An isoleucine at the very end of the chain marked one edge of the binding site on the target, a DUF503 domain-containing protein from Anaerolineaceae. The site consisted mostly of beta strands, and the binder was a nanobody (VHH).

Target sequence: MVIGILTLHIEIPGCRSLKEKRSQIKPVLTRLHREFNLSTAELDLQDHRSQAVIGAALLTSDRNVAQASLMNVLTYFENHWPDLPVLQHQIELI

Starting nanobody: EVQLVESGGGVVQPGGSLRLSCAASGSSFKFLIAAWYRQAPGKQRELVALIVDDEVIHSADSVKGRFTISRVNAKDTVYLQMNSLRPEDTALYYCYMARISIRGKSEYWGQGTLVTVSS

Modelled complex:
Amino acid sequence: MVIGILTLHIEIPGCRSLKEKRSQIKPVLTRLHREFNLSTAELDLQDHRSQAVIGAALLTSDRNVAQASLMNVLTYFENHWPDLPVLQHQIELI
Amino acid sequence: EVQLVESGGGVVQPGGSLRLSCAASGSSFKFLIAAWYRQAPGKQRELVALIVDDEVIHSADSVKGRFTISRVNAKDTVYLQMNSLRPEDTALYYCYMARISIRGKSEYWGQGTLVTVSS
């Protein structure tokens, strides 16, 4: 069993409050969770008003499947939220 | 320096229950991933249960409905409630925790706590 984690460091341009940030981020987490049947969470920068670090985690038996699936999540995110630039991403396999 | 300290292992009869606990010491940061693994003699280490943030995302088929992983984020403590224990659950149980950041991961393993199920 392999645990795959995608980390996305994103910008929320023009966001001026933590309340507004949470309202923008929560639908992203919910949609990724539902579309890919994986766990999602905000991982860091919870106190940053215009940036977030979000994560998506899945479990599979094959590390190549984990890598490919997480790359699909990144592509999906970039296609559906082009207004939230990805500053950097990381894939970790455990 | 982070150390994971497991407790709650022991000898129990078939059908019995145990609650394993794992506490992270020497750390003030939160762990995204917590899991319990087990290794029976002569076998490979296997994932028993996995929690990501506060969501349980996996329990091994062999323990499904019998074992429950949970956590208390305020103390970074993870539990494994083991019910209806069977002889095949006999193993050394390991706590695993990981912090994931934009720079990578930090992983920590406990030394293990022994669970023996015998009549």

All structures and outcomes here were computed, and none was checked by experiment. Each variant carried one binder substitution and was compared with its parent, the best design at that point. Residues were numbered sequentially along each chain, not by an antibody scheme.

## Variant 1: p.Tyr96Trp

The prediction for p.Tyr96Trp, in CDR3, was a setback. Tryptophan rested against the target's terminal Ile94, as tyrosine had, and binder Arg99 gained a salt bridge to target Asp44. However, binder Val52, Ile102 and Lys105 lost contact with target Ser39, Gln88 and Glu92, respectively. The larger ring may have shifted how the nanobody sat.

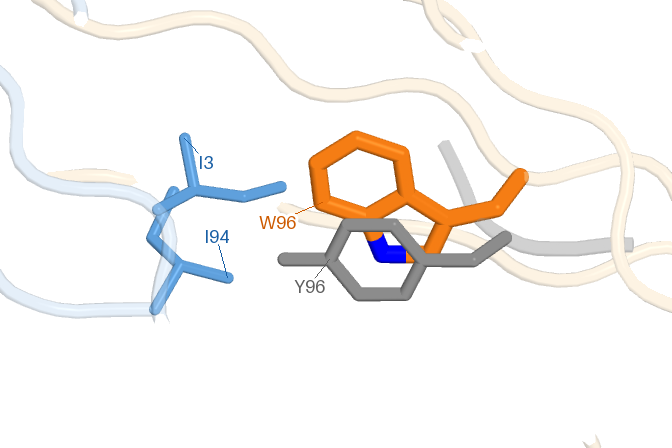
Substitution p.Tyr96Trp, with the old side chain in gray, the new one in orange, and target Ile3 and Ile94 in blue. These views use one predicted model apiece and draw its polar contacts as dashes; only those that persist from model to model count as bonds in the text.

## Variant 2: p.Glu107His

Given p.Glu107His in CDR3, the nanobody was expected to bind worse. Glutamate had only grazed target Ile94, and histidine could not be placed reliably, so the contacts left the decline unexplained.

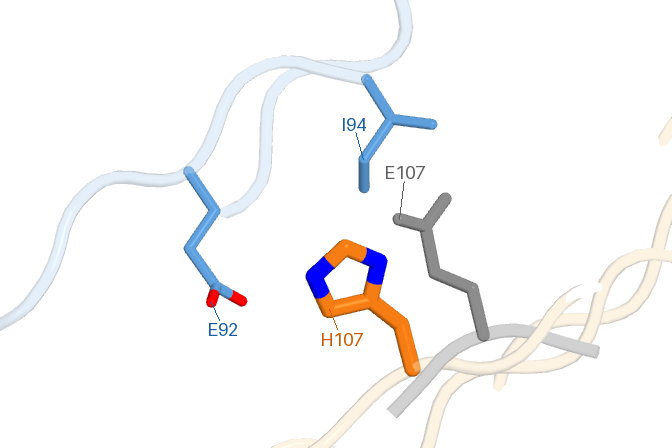
Substitution p.Glu107His beside target Glu92 and Ile94.

## Variant 3: p.Gly104Glu

Variant p.Gly104Glu was modelled as a compromised binder. The CDR3 glycine had brushed target Glu92, whereas glutamate found no stable partner, and binder Lys105 lost its hydrogen bond to the backbone of target Leu93. Glycine permits backbone angles that other residues resist, so adding a side chain may have strained the loop.

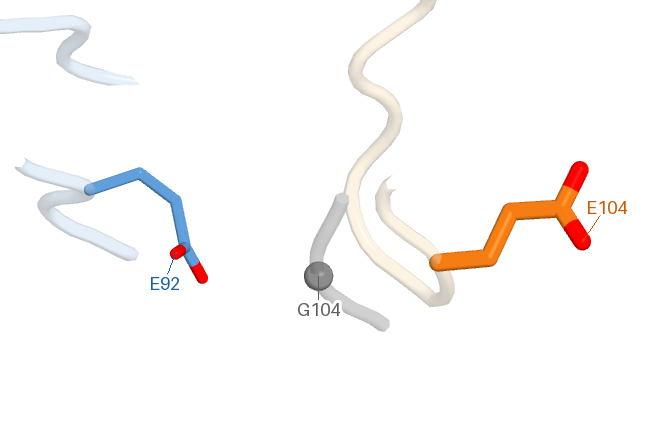
Substitution p.Gly104Glu near target Glu92.

## Variant 4: p.Tyr96Ser

The p.Tyr96Ser variant showed far weaker predicted binding than the parent. Tyrosine had covered target Ile94, while the placement of serine was uncertain. Since tryptophan had also fallen short, this position appeared to need a substantial side chain of limited size.

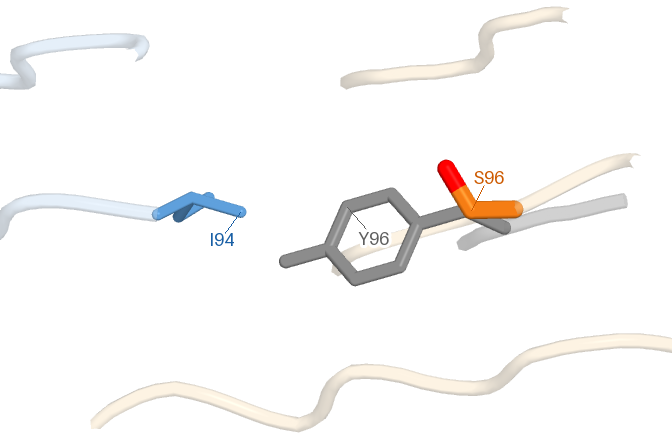
Substitution p.Tyr96Ser opposite target Ile94.

## Variant 5: p.Val52Tyr

With p.Val52Tyr in CDR2, the binder's modelled hold loosened sharply. Valine had lain against target Ser39 and Ala57, but no dependable arrangement emerged for tyrosine. The ring may have been too bulky here, although there were no contacts to confirm this.

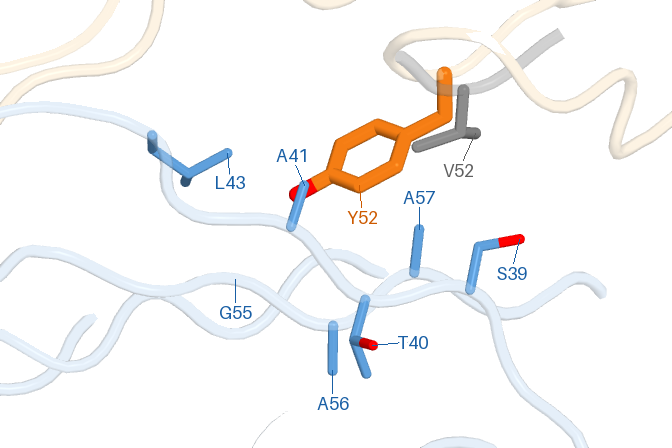
Substitution p.Val52Tyr with target residues including Ser39, Ala41 and Ala57.

## Variant 6: p.Asp53Phe

Owing to p.Asp53Phe in CDR2, the predicted interaction was reinforced. Aspartate had touched only target Ala41, whereas phenylalanine spread across target Ser39, Thr40, Ala41, Leu43, Gly55, Ala56 and Ala57. Binder Val52 gave up its contact with target Ser39.

Small residues on neighbouring strands can leave a shallow hollow in a sheet. A flat, nonpolar ring probably covered this one better than a short carboxylate, which is costly to strip of water. This variant became the parent.

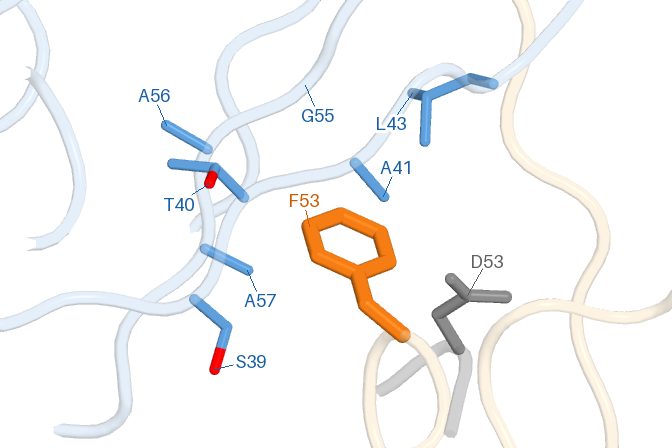
Substitution p.Asp53Phe with target Ser39 to Ala41, Leu43, and Gly55 to Ala57.

## Variant 7: p.Ile100Val

The computed verdict on p.Ile100Val, in CDR3, was a neutral change. Valine preserved the contact with target Ile5 and added one with target Glu92. A slightly smaller branched hydrophobe apparently did the same job, and the parent was retained.

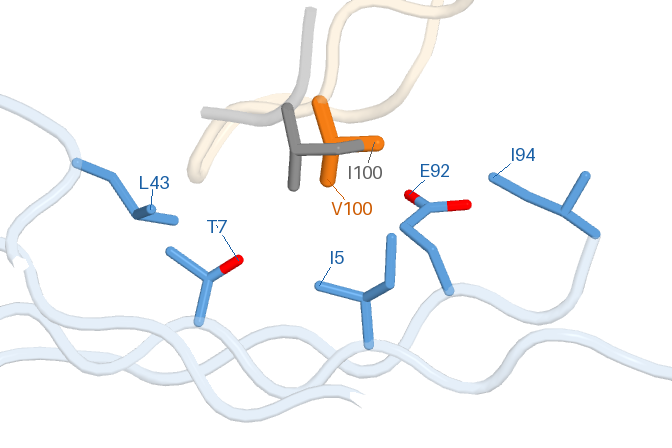
Substitution p.Ile100Val among target Ile5, Thr7, Leu43, Glu92 and Ile94.

## Variant 8: p.Ala34Gln

Once given p.Ala34Gln in CDR1, the nanobody was predicted to bind better. Neither residue engaged the target consistently, and binder Glu55 lost its hydrogen bond to target Ser39. The contacts did not account for the gain, which may have arisen within the nanobody itself. The substitution was carried forward alongside Phe53.

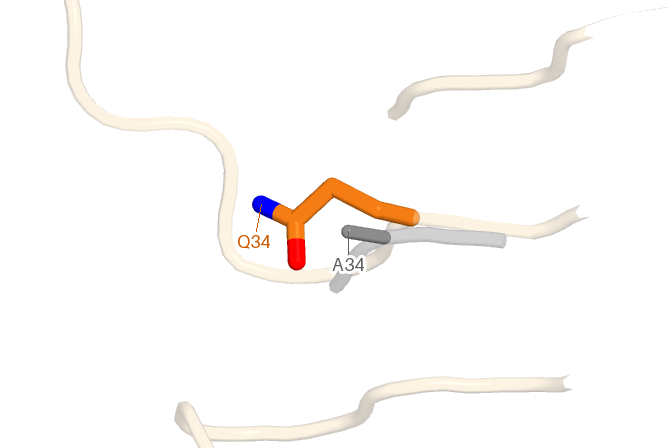
Substitution p.Ala34Gln, with no target residue near enough to be drawn.

## Variant 9: p.Ile102Val

Variant p.Ile102Val behaved in the predictions as the parent's equal. This CDR3 residue still met target Thr7, His9 and Gln88, though no longer His89. Binder Ile100 picked up target Glu92, while binder Lys105 released target Ile94. These small exchanges seemed to cancel out, and isoleucine stayed.

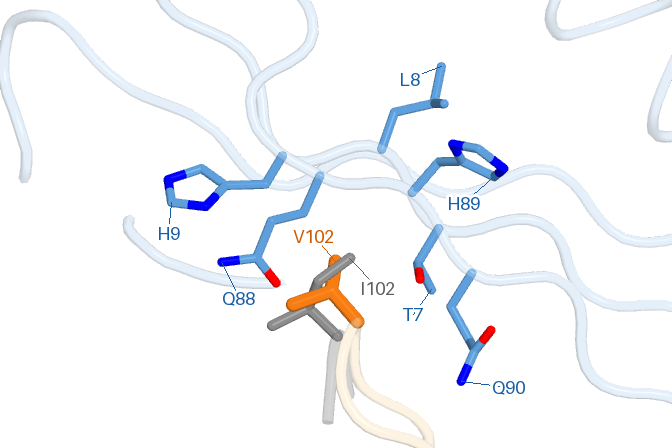
Substitution p.Ile102Val beside target Thr7 to His9 and Gln88 to Gln90.

## Variant 10: p.Phe53Asn

The p.Phe53Asn variant was expected to bind much more weakly than the parent. Asparagine formed a hydrogen bond to the backbone of target Thr40 and touched target Ala41, but left the rest of the ring's footprint. Binder Val52 regained target Ser39. As with aspartate, a small polar group appeared to be a poor replacement for broad nonpolar coverage, even with a hydrogen bond added.

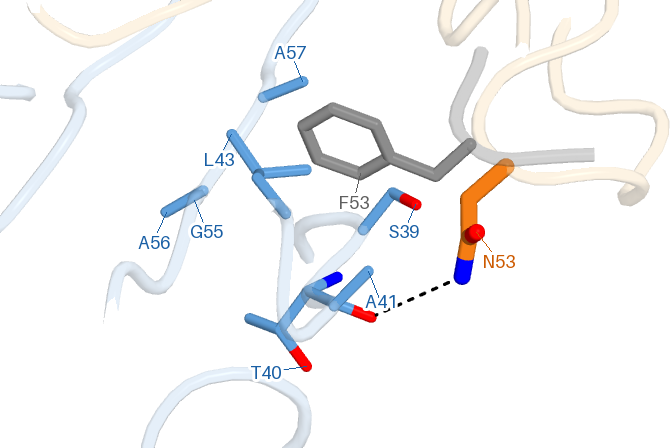
Substitution p.Phe53Asn with target residues including Thr40, Ala41 and Gly55.

## Variant 11: p.Gly104Thr

With p.Gly104Thr present, the computed grip on the target loosened. Threonine made no lasting contact in place of glycine's light touch on target Glu92. Binder Lys105 lost both target Ile94 and its hydrogen bond to the target Leu93 backbone, and binder Ile102 lost target His89. Two dissimilar side chains had now disturbed the neighbouring contacts, suggesting that the loop's shape depended on glycine.

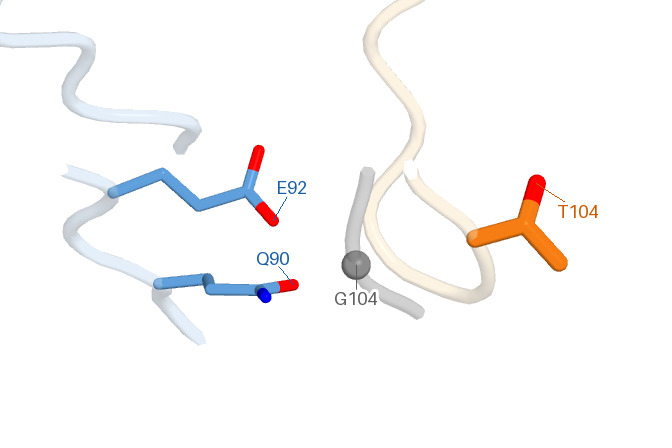
Substitution p.Gly104Thr near target Gln90 and Glu92.

## Variant 12: p.Ile33Leu

Substitution p.Ile33Leu in CDR1 left the modelled strength of the interaction undisturbed. Leucine kept the contact with target Ile5 and also reached target Ile3. Either isomer seemed to suit this greasy patch, and the parent remained unchanged.

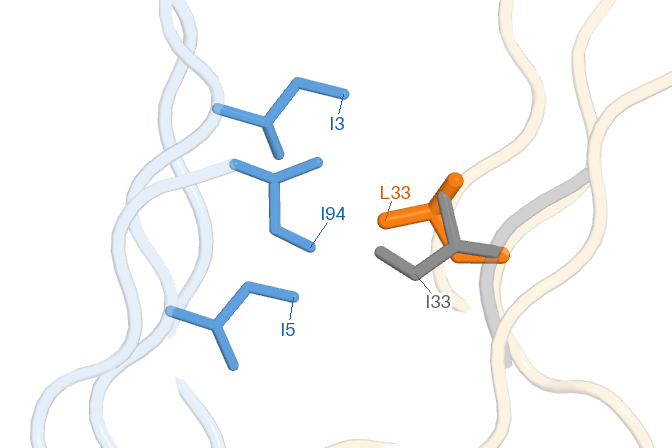
Substitution p.Ile33Leu facing target Ile3, Ile5 and Ile94.

## Variant 13: p.Ile100Ser

For p.Ile100Ser, the predicted result was a setback. Serine lost the packing against target Ile5 and only skimmed target Thr7 and Leu43. A new salt bridge from binder Arg103 to target Asp44 did not compensate. Because valine had been tolerated, nonpolar bulk was the likely requirement.

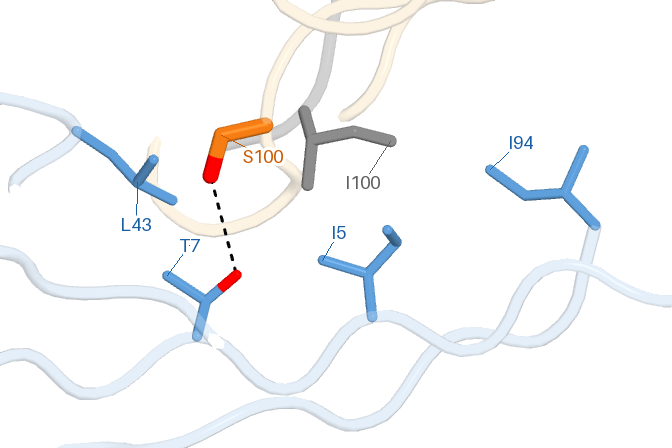
Substitution p.Ile100Ser among target Ile5, Thr7, Leu43 and Ile94.

## Variant 14: p.Ile102Leu

Given p.Ile102Leu, the nanobody was expected to bind about as well as before. Like valine, leucine retained target Thr7, His9 and Gln88 but not His89, and binder Lys105 again lost target Ile94. The exact aliphatic shape seemed unimportant, and the substitution was not adopted.

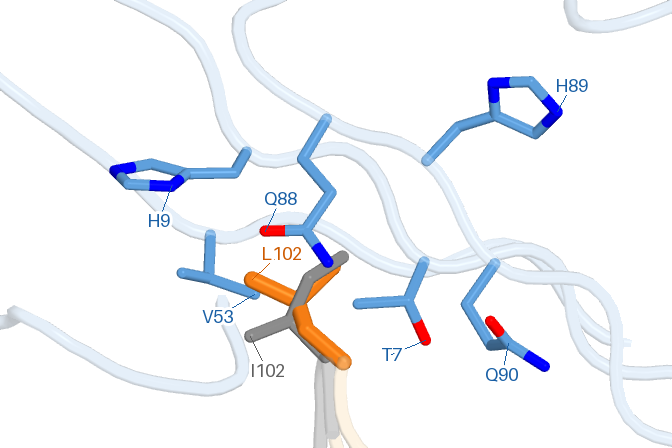
Substitution p.Ile102Leu beside target Thr7, His9, Val53 and Gln88 to Gln90.

## Variant 15: p.Arg103Lys

Variant p.Arg103Lys was modelled as equivalent to the parent. Neither CDR3 side chain held a steady contact with the target, and both were positively charged, so there was probably little to gain or lose. Arginine was kept.

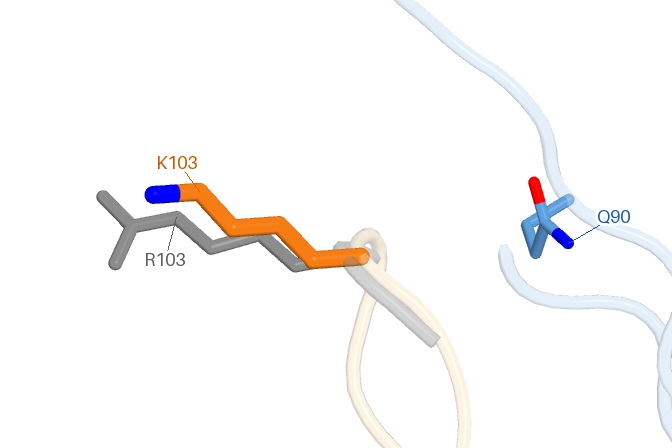
Substitution p.Arg103Lys near target Gln90.

## Variant 16: p.Lys105Phe

The p.Lys105Phe variant showed stronger predicted binding than the parent. Phenylalanine lay against target Glu92 and Ile94, as lysine had, but lacked the hydrogen bond to target Leu93. Elsewhere in CDR3, binder Ile100 gained target Leu43. Binder Ile102 left target Thr7, Gln88 and His89, gaining packing and a backbone hydrogen bond with target Asp44.

Replacing a flexible, charged side chain with a nonpolar one may have let the loop settle more favorably. This variant became the parent.

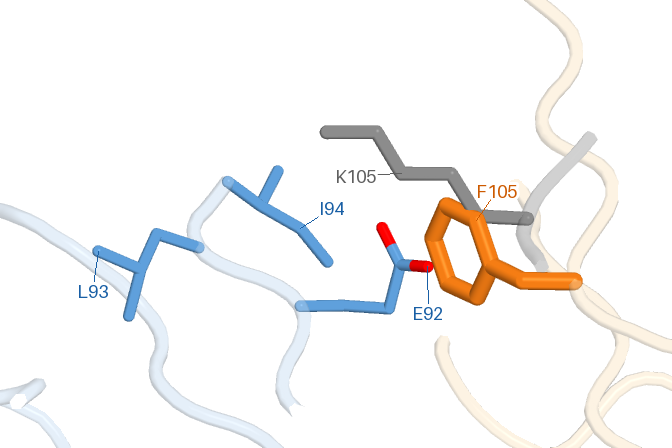
Substitution p.Lys105Phe alongside target Glu92, Leu93 and Ile94.

## Variant 17: p.Phe105Ala

With p.Phe105Ala in place, the binder's predicted hold stayed about the same. Alanine still touched target Ile94 and made a backbone hydrogen bond to target Glu92. Binder Ile102 moved from target Asp44 back to Thr7 and Gln88, binder Ile33 gained target Ile3, and binder Tyr96 lost target Ile94. The earlier benefit therefore seemed to owe more to removing lysine than to adding a ring. The parent kept phenylalanine.

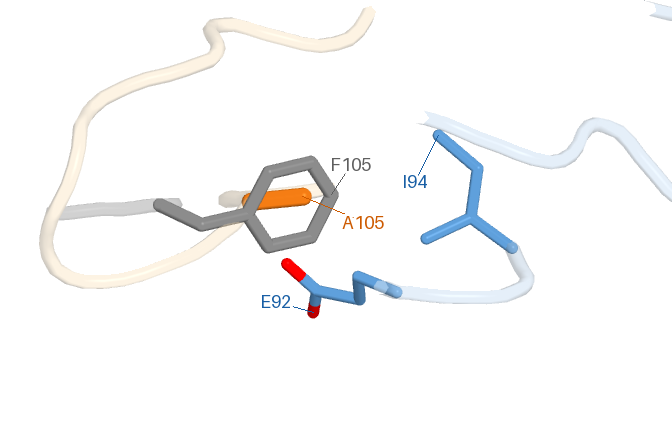
Substitution p.Phe105Ala alongside target Glu92 and Ile94.

## Variant 18: p.Ser101Glu

Substitution p.Ser101Glu in CDR3 undermined the computed interaction. Serine had sat against target Asp44, whereas glutamate merely grazed target Gln90. Binder Ile102 also lost its packing and backbone hydrogen bond with target Asp44. Repulsion between the two carboxylates plausibly pushed the loop away.

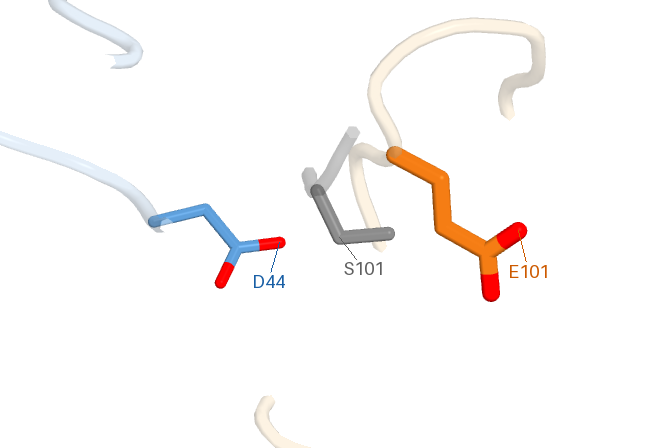
Substitution p.Ser101Glu near target Asp44.

## The final design and what the target favored

The best design combined p.Ala34Gln, p.Asp53Phe and p.Lys105Phe. It was predicted to bind far better than the starting nanobody, through a confidently modelled interface.

Final sequence: EVQLVESGGGVVQPGGSLRLSCAASGSSFKFLIQAWYRQAPGKQRELVALIVFDEVIHSADSVKGRFTISRVNAKDTVYLQMNSLRPEDTALYYCYMARISIRGFSEYWGQGTLVTVSS

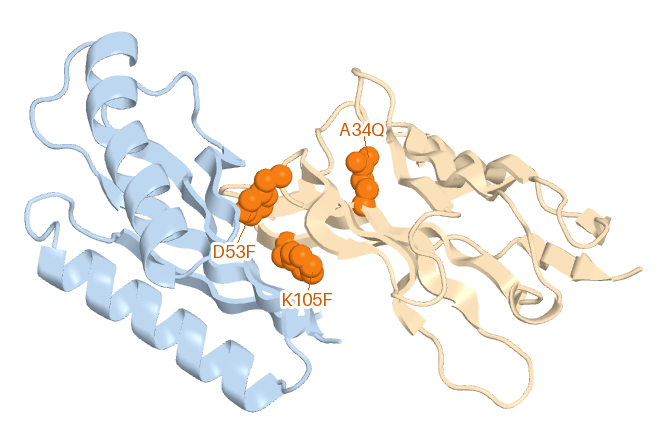
The final complex, with the target in pale blue, the binder in pale orange, and side chains that differ from the start as orange spheres.

The predictions favored broad, mostly nonpolar coverage of the target's strands. The clearest example was binder Phe53, whose ring lay over the small residues around target Ala41 and Gly55. Binder Leu32 met target Leu43, and binder Leu47, Leu50 and His58 gathered around target Leu59, although those four binder positions were never varied.

Aliphatic side chains suited binder positions 33 and 100, over target Ile5, and position 102, by target His9, with some freedom in shape. Near target Ile94, the predictions preferred tyrosine at binder position 96 and a nonpolar residue, either phenylalanine or alanine, at 105. They also favored the binder's small Ser101 beside target Asp44 and its flexible Gly104, as well as its Gln34 and Glu107 for reasons the contacts did not reveal.

The binder changes they disfavored were small polar residues at 53, 96 or 100, tyrosine at 52, tryptophan at 96, a side chain at 104, and an acidic residue at 101 facing target Asp44.